The target was a CBS domain-containing protein from Archaea, and the sequence used may represent a single domain of it. The binding site was a mostly helical surface, with a hydrophobic middle bordered by loops, strands and several basic side chains.

Target sequence: MSKPVITVSKDASIFEAVKLMDNHNIGDVPIVEDDKPVGIITERDILRKVVRKEIDIHNTKVTKIMTKNPVTVSHKASLLEVTRIMSKNNFRRLLVVKKKKLIGIVTAKDIITMMSA

Starting design, a 91-residue minibinder: DSVVLDEFLRLARIFLNAAREYGNSDPEKIIKRVEKEAKANGISKKELAELLDDLYRIGEGVVKDDSADGDEEVRRAFERFKEFYYVFMSQ

Co-folded model of the target and the binder:
């Protein structure tokens, strides 16, 4: 299952991230700087950090609310390694990197969906 | 498109393809096919069991998490996975 990685730059507004979440039906958007993952923003972050606090999503950058230092795995990681990390840490997604640059994303939902006929 | 993603999905697809190919066939044939392909990719029978346990736990979490829009496709996929899981673990 190969998917384009939907990301935003560190200079993007929260609104731009939310728009991508809605348009692509995804719950998490990695934030990148020079193709390197520097953070991640989730729908839960929007609810807890933006909506409740009435933050102006058009004029506030994603970096103000993102989770820094997102969890990554090497592009050479095995399925066993990835699923073990997800299972033990209750992670629903892992960012895939090659030489610190984001090249992919693996989600628990995609793994389970791929098992369907 | 990611090289890591392709290799990762190839291994996961071995399970899906075996289940699809044999459908209502003898579960033992499906299991033997999966074990053969896993071994060819450097995954022992013990490691395969650990992988299936991890996938079961991951699937429970995905289906239980009601904060994501419930996806009927995901629920059905997990139910099919569980059928294979129980047969495999009963050996």
């Amino acid at each position: 299952m190969s998917k384009p990685v939907i990301t935003v730059s560190k200079d993007a507004s929260i609104f731009e991230a939310v728009k991508l979440m809605d348009n692509h039906n995804i719950g998490d958007v990695p934030i990148v700087e020079d193709d390197k993952p520097v953070g991640i923003i989730t729908e839960r972050d929007i609810l807890r950090k933006v909506v409740r606090k009435e933050i102006d999503i058009h004029n506030t950058k994603v970096t103000k609310i993102m989770t820094k230092n997102p969890v990554t795995v090497s592009h050479k990681a095995s399925l066993l390694e990835v699923t073990r990390i997800m299972s033990k840490n209750n992670f629903r997604r892992l960012l895939v990197v090659k030489k610190k640059k984001l090249i992919g994303i693996v989600t628990a939902k995609d793994i389970i969906t791929m098992m369907s006929a | 498109d990611s090289v890591v993603l392709d290799e990762f999905l190839r291994l996961a697809r071995i399970f899906l393809n075996a289940a699809r190919e044999y459908g209502n066939s003898d579960p033992e044939k499906i299991i033997k096919r999966v074990e053969k392909e896993a071994k060819a990719n450097g995954i022992s029978k013990k490691e395969l069991a650990e992988l299936l346990d991890d996938l079961y736990r991951i699937g429970e979490g995905v289906v239980k998490d009601d904060s994501a829009d419930g996806d009927e496709e995901v629920r059905r996929a997990f139910e099919r996975f569980k059928e294979f899981y129980y047969v495999f673990m009963s050996q």

At the start, binder helix 1 laid Phe8 against target Leu79, Val106 and Ile111, and Phe15 against target Met115. Helix 3 ran along target Thr83, Arg84 and Ser87, while helix 4 reached target Lys109 and Met115. All structures and binding outcomes here came from computed models of the complex, not from measurements. Each mutant was made from, and compared with, the best design so far, called the incumbent.

## Mutant 1: F78K and R80P

The helix 4 pair F78K and R80P ranked lower than the starting design. Binder Phe78 had only grazed target Ile112, as Arg80 had target Ala117, yet the mutant could not be placed reliably on the target. Proline may have disrupted the helix, or lysine its hydrophobic packing.

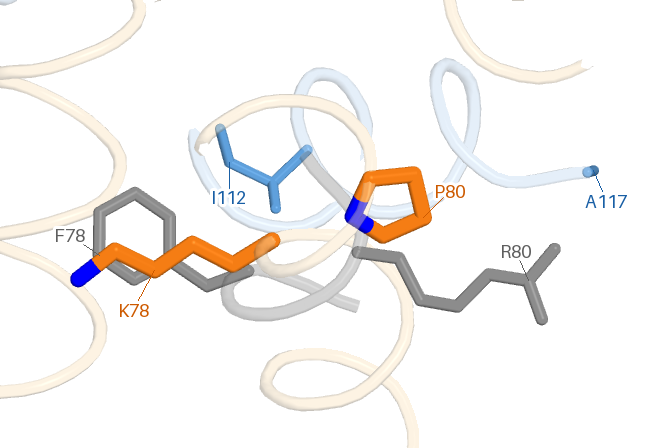
F78K and R80P near target Ile112 and Ala117, with old side chains gray, new ones orange and target residues blue. The close-ups each come from a single predicted structure, whose polar contacts are dashed; the discussion ignores those that don't recur across predictions.

## Mutant 2: L11M and A77S

L11M with A77S gave a better predicted binder, which became the incumbent. In helix 1, Met11 kept leucine's contact with target Leu79 and also reached target Met115. In helix 4, alanine had merely brushed target Ile112, Thr113 and Ser116, whereas Ser77 packed against the first two and hydrogen-bonded through its backbone to the third. Either closer fit could have supplied the gain.

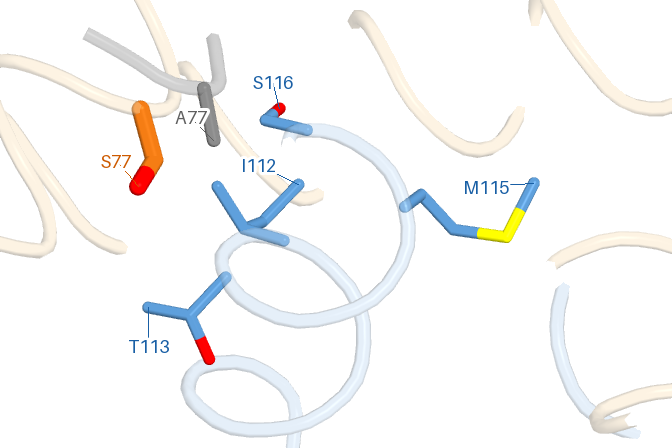
A77S with target Ile112, Thr113, Met115 and Ser116.

## Mutant 3: V3I and E50L

Predicted affinity fell with V3I and E50L. Val3, early in binder helix 1, had shared a backbone hydrogen bond with target His75 and rested against Lys76; isoleucine hardly reached His75. In helix 3, leucine could not keep the salt bridge from Glu50 to target Arg84. Polar links were lost at both sites, so neither mutation could be singled out.

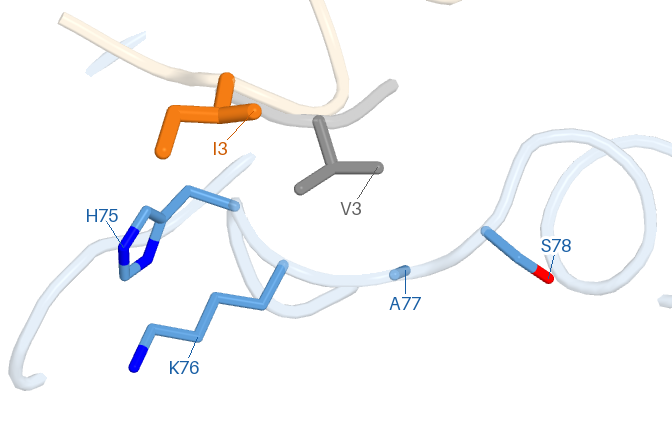
V3I beside the target loop from His75 to Ser78.

## Mutant 4: E50M and I58V

E50M and I58V, both in helix 3, were together expected to hurt binding. Met50 gave up the salt bridge to target Arg84. Val58, a carbon smaller than isoleucine, kept target Met86, Ser87 and Ala108 but lost Thr83 and Ile112, suggesting an underfilled patch. The binder's N-terminus also lost its hydrogen bonds to target His75.

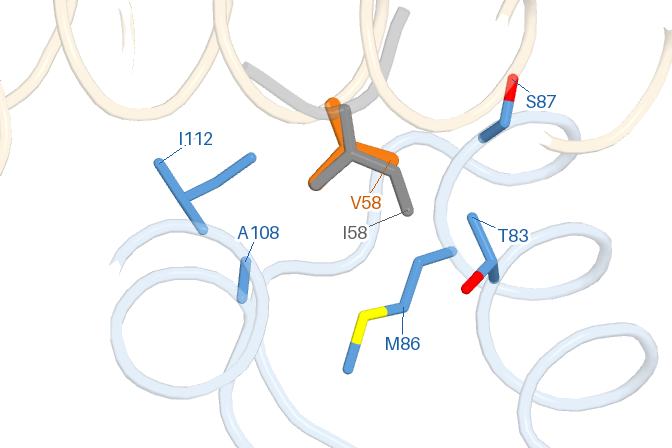
I58V among target Thr83, Met86, Ser87, Ala108 and Ile112.

## Mutant 5: F78M and R80H

The mutant carrying F78M and R80H ranked worse. Binder Met78 lost phenylalanine's light contact with target Ile112, and His80 skimmed only target Ser116, where arginine had also skimmed Ala117. Elsewhere, binder Val4 left target Val82, and binder Asp54 lost a hydrogen bond to target Thr83. With such marginal contacts at the mutated sites, the cost may have been indirect.

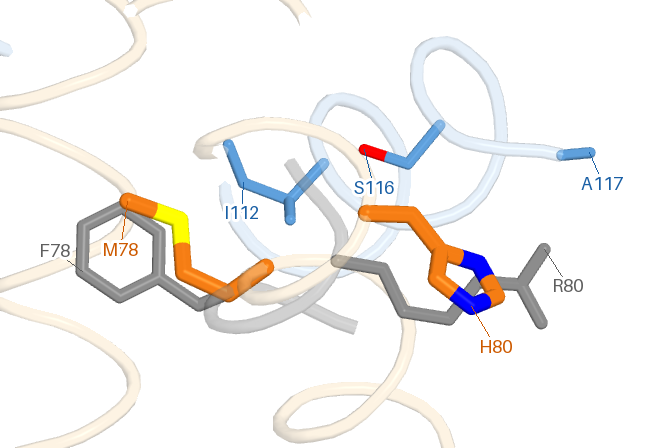
R80H and F78M near target Ile112, Ser116 and Ala117.

## Mutant 6: V4M and E7Y

V4M and E7Y in helix 1 produced a far poorer predicted binder. Binder Val4 had nestled against target Val82 and Val96, with a backbone hydrogen bond to target Ala77. Binder Glu7 had lain against target Leu79 and hydrogen-bonded to its backbone. No dependable binding arrangement emerged for the mutant, perhaps because larger side chains obstructed this close approach to the target's main chain.

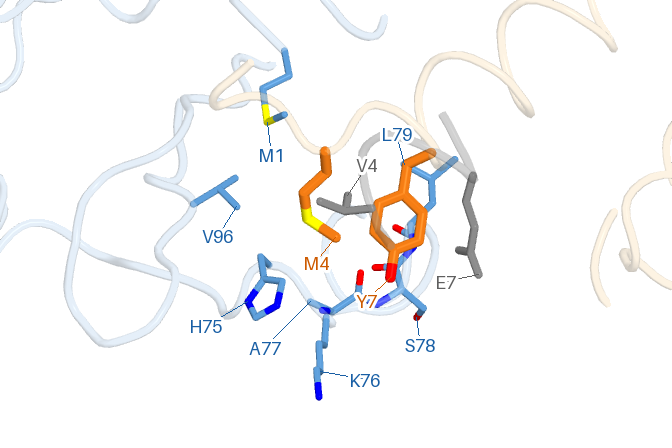
V4M and E7Y, laid onto the earlier design's pose, near target Ala77, Leu79 and Val96.

## Mutant 7: F15V and E50D

With F15V and E50D, predicted affinity fell sharply. Binder Phe15 had leaned on target Met115, and binder Glu50 had paired with target Arg84, but the mutant's placement was too uncertain to assign contacts. Both mutations shortened a side chain while keeping its hydrophobic or acidic character, so lost reach at either site was a plausible cause.

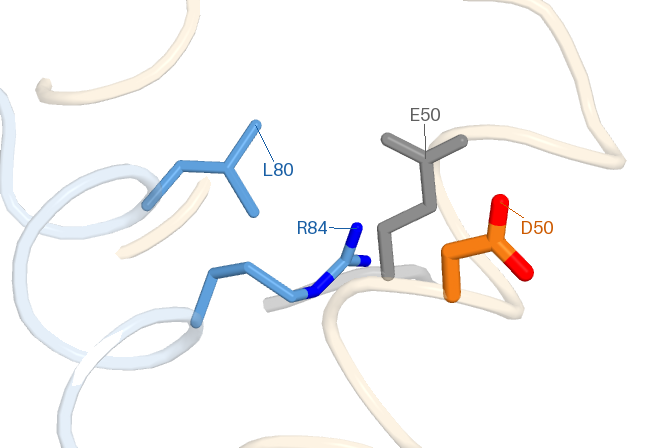
E50D with target Leu80 and Arg84.

## Mutant 8: F15S

F15S alone ranked lower than the incumbent. The small, polar serine made no lasting contact in place of the ring's packing against target Met115. The binder shifted, gaining some contacts but losing its N-terminal hydrogen bonds to target His75. This suggested that a large hydrophobic residue here helped to seat all of helix 1.

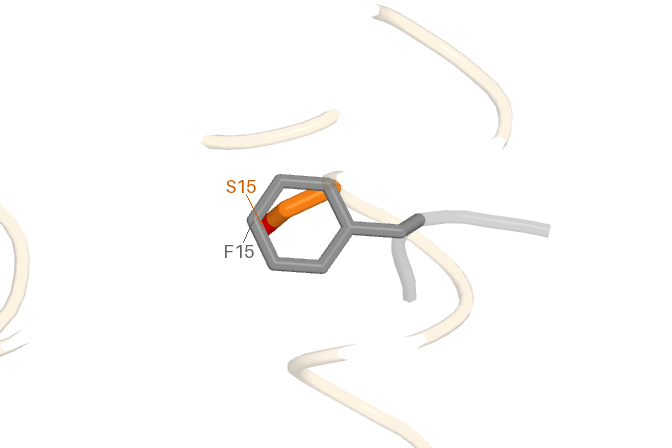
F15S, with the old binder laid onto the new pose and no target residue near enough to draw.

## Mutant 9: L9R

L9R, in helix 1, was expected to help binding and was carried forward. Leucine had just grazed target Met114, and arginine just grazed target Ser2, while binder Leu5 lost its contact with target Met1. The contacts did not explain the gain, though a charged side chain may have suited this peripheral position better.

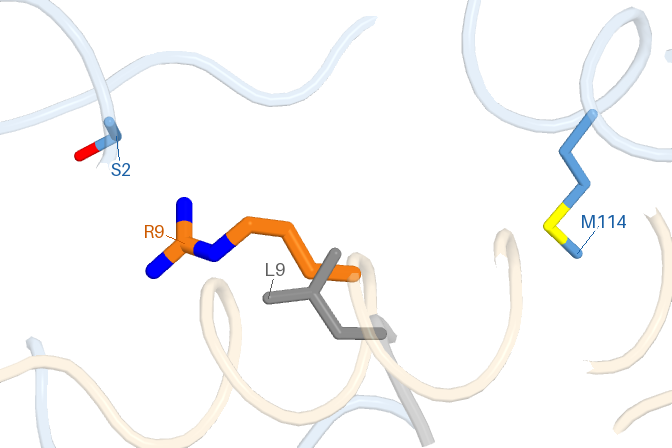
L9R with target Ser2 and Met114.

## Mutant 10: L55I and D65E

Predicted affinity rose with L55I and D65E in helix 3, and both joined the incumbent. Ile55 packed against target Ile111 as leucine had, and Glu65 preserved the salt bridge to target Arg92. The new contacts lay elsewhere: binder Leu5 and Phe8 met target Met1, and binder Val62 met Arg92. Altered branching or the longer acid may have let the binder settle more snugly.

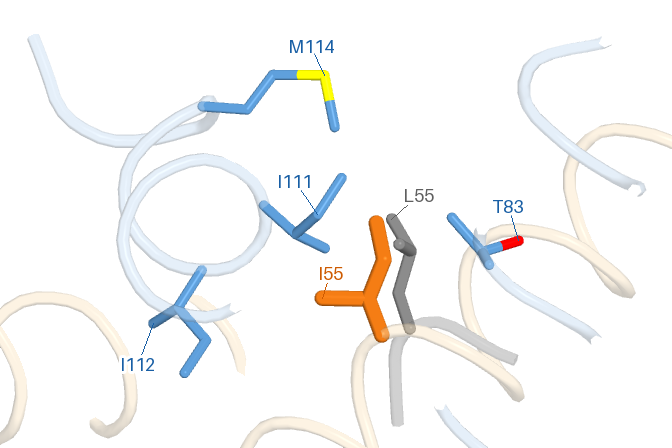
L55I among target Thr83, Ile111, Ile112 and Met114.

## Mutant 11: E7N

E7N made a poorer predicted binder. Binder Glu7 had packed against target Ser78 and Leu79 and hydrogen-bonded to the Leu79 backbone, whereas asparagine only brushed target Ala77 and Leu79. Binder Val4 also lost its backbone bond to target Ala77. The shorter, neutral amide apparently could not replace a carboxylate, which is a strong acceptor for a backbone NH.

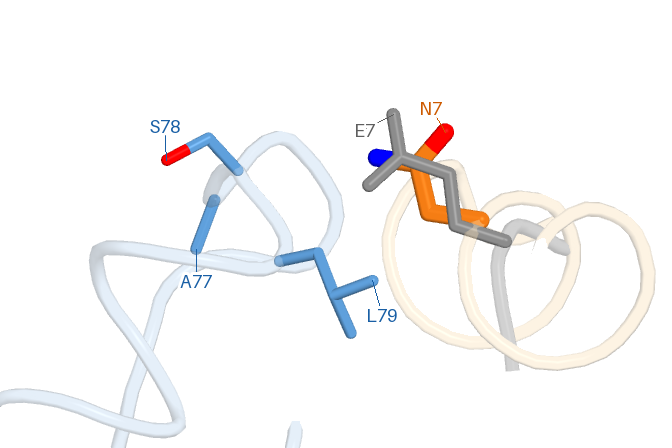
E7N beside target Ala77, Ser78 and Leu79.

## Mutant 12: D54N and M89L

D54N with M89L ranked about level with the incumbent and was not kept. In helix 3, Asp54 had formed a salt bridge with target Arg84 and hydrogen bonds to Thr83, Ser87 and the Arg84 backbone; asparagine held only Thr83. Binder Glu50 regained a salt bridge to Arg84, which may have compensated. Position 89 in helix 4 had no persistent target contact with either side chain.

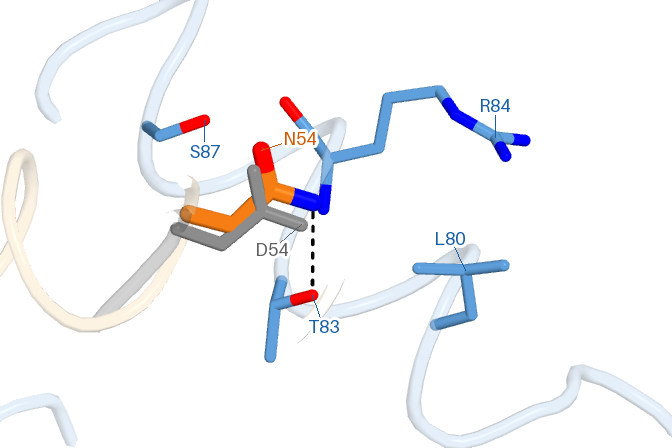
D54N with target Leu80, Thr83, Arg84 and Ser87.

## Mutant 13: E73R

The helix 4 mutation E73R ranked far worse. Glutamate had made only glancing contact with target Lys109, and arginine found no stable partner. Distant contacts rearranged, with binder Phe8 losing target Met1 and binder Phe15 losing target Met114. The small local loss hardly accounted for the drop, but repulsion between arginine and Lys109 might have.

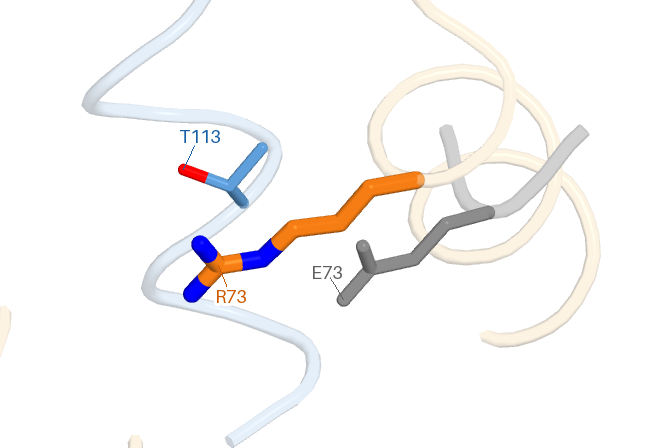
E73R near target Thr113, with the old binder laid onto the new pose.

## Mutant 14: F8W and F84M

Combining F8W with F84M lowered predicted affinity. Binder Trp8 kept all of phenylalanine's partners and added target Val106. In helix 4, however, Met84 lost the contact Phe84 had made with target Met115, and binder Ser77 lost its hydrogen bond to target Ser116. The cost could have come from removing one ring or from accommodating a larger one.

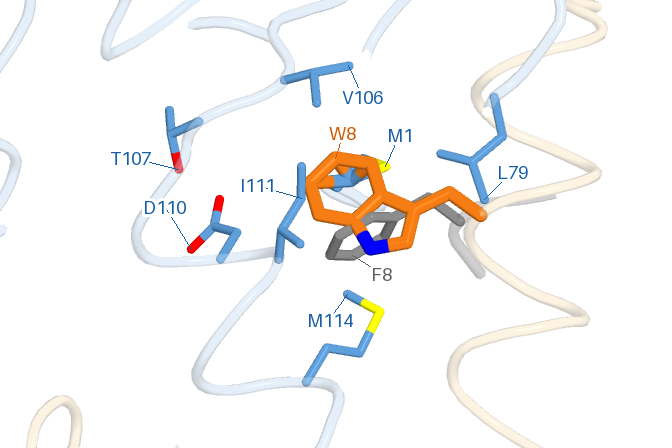
F8W among target Met1, Leu79, Val106, Asp110, Ile111 and Met114.

## Mutant 15: V4H and F8I

V4H and F8I in helix 1 ranked far lower. Binder His4 lay along target His75, Lys76 and Ala77, abandoning valine's hydrophobic partners Leu79, Val82 and Val96. Binder Ile8 kept target Leu79 and Met114 but lost Met1, Asp110 and Ile111. The N-terminal hydrogen bonds to target His75 also disappeared. Together, the mutations probably left the hydrophobic surface poorly covered.

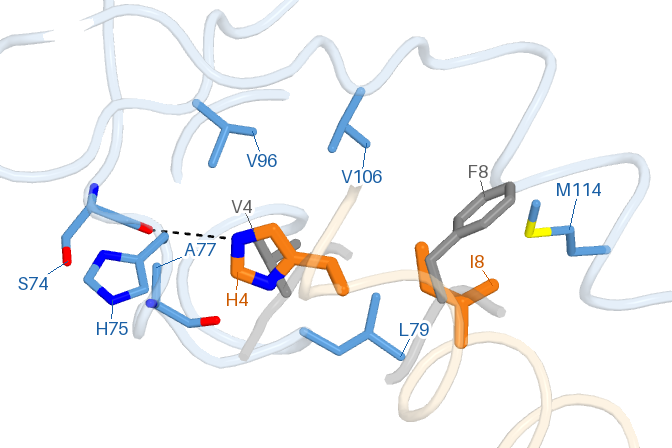
V4H and F8I with target His75, Ala77, Leu79, Val96 and Met114.

## Mutant 16: L5M and E73M

L5M and E73M left predicted affinity essentially unchanged, and the incumbent stayed. In helix 1, Met5 kept target Met1 but lost Val96. Binder Met73 lightly touched target Thr113 instead of Lys109. Unless the two mutations offset each other, the acid at position 73 was dispensable, suggesting that E73R had suffered from introducing arginine more than from removing glutamate.

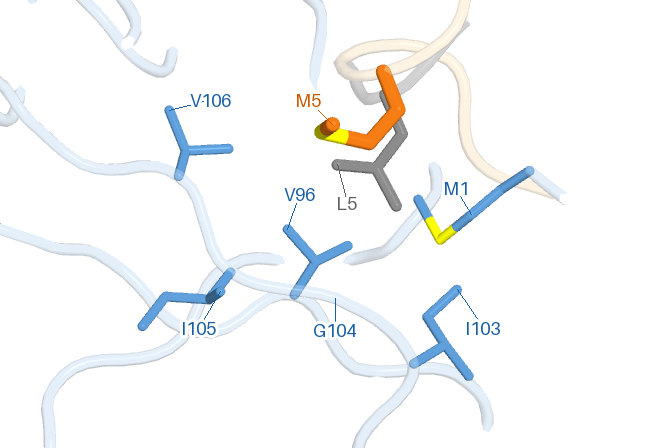
L5M near target Met1, Val96 and the strand from Ile103 to Val106.

## The resulting design

The best design overall was mutant 10, carrying L9R, L11M, L55I, D65E and A77S. It ranked far higher than the start, and its interface was predicted with confidence.

Final sequence: DSVVLDEFRRMARIFLNAAREYGNSDPEKIIKRVEKEAKANGISKKELAELLDDIYRIGEGVVKEDSADGDEEVRRSFERFKEFYYVFMSQ

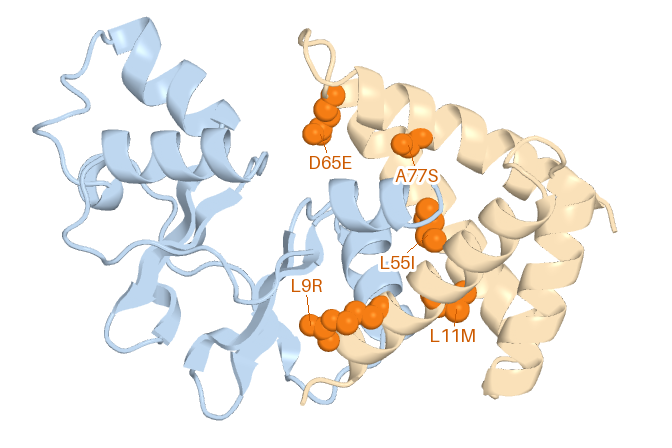
The whole final complex, with the target pale blue, the binder pale orange and side chains that differ from the start as orange spheres.

## What the predictions favored

In binder helix 1, the predictions favored a close approach to the target's backbone, with Val3 and the compact Val4 bonding to target His75 and Ala77, and glutamate at position 7 reaching target Leu79. They favored phenylalanine at binder positions 8 and 15 to cover target Leu79, Ile111, Met114 and Met115, and arginine over leucine at the peripheral position 9. Single mutations supported the choices at 7, 9 and 15; the others rested on paired changes.

In helix 3, the preferred design set isoleucines at 55 and 58 against the hydrophobic middle, flanked by acids at 50, 54 and 65 near target Arg84 and Arg92, although asparagine was tolerated at 54. In helix 4, it placed serine at 77 beside target Ser116, and phenylalanines at 78, 81 and 84 against target Ile112 or Met115.

The predictions argued against shrinking binder Glu7 or Phe15, and against arginine at 73, near target Lys109. Less directly, they disfavored larger residues at binder positions 3 and 4, a smaller one at 58, proline within helix 4, and replacing Glu50 or the phenylalanines at 8, 78 and 84.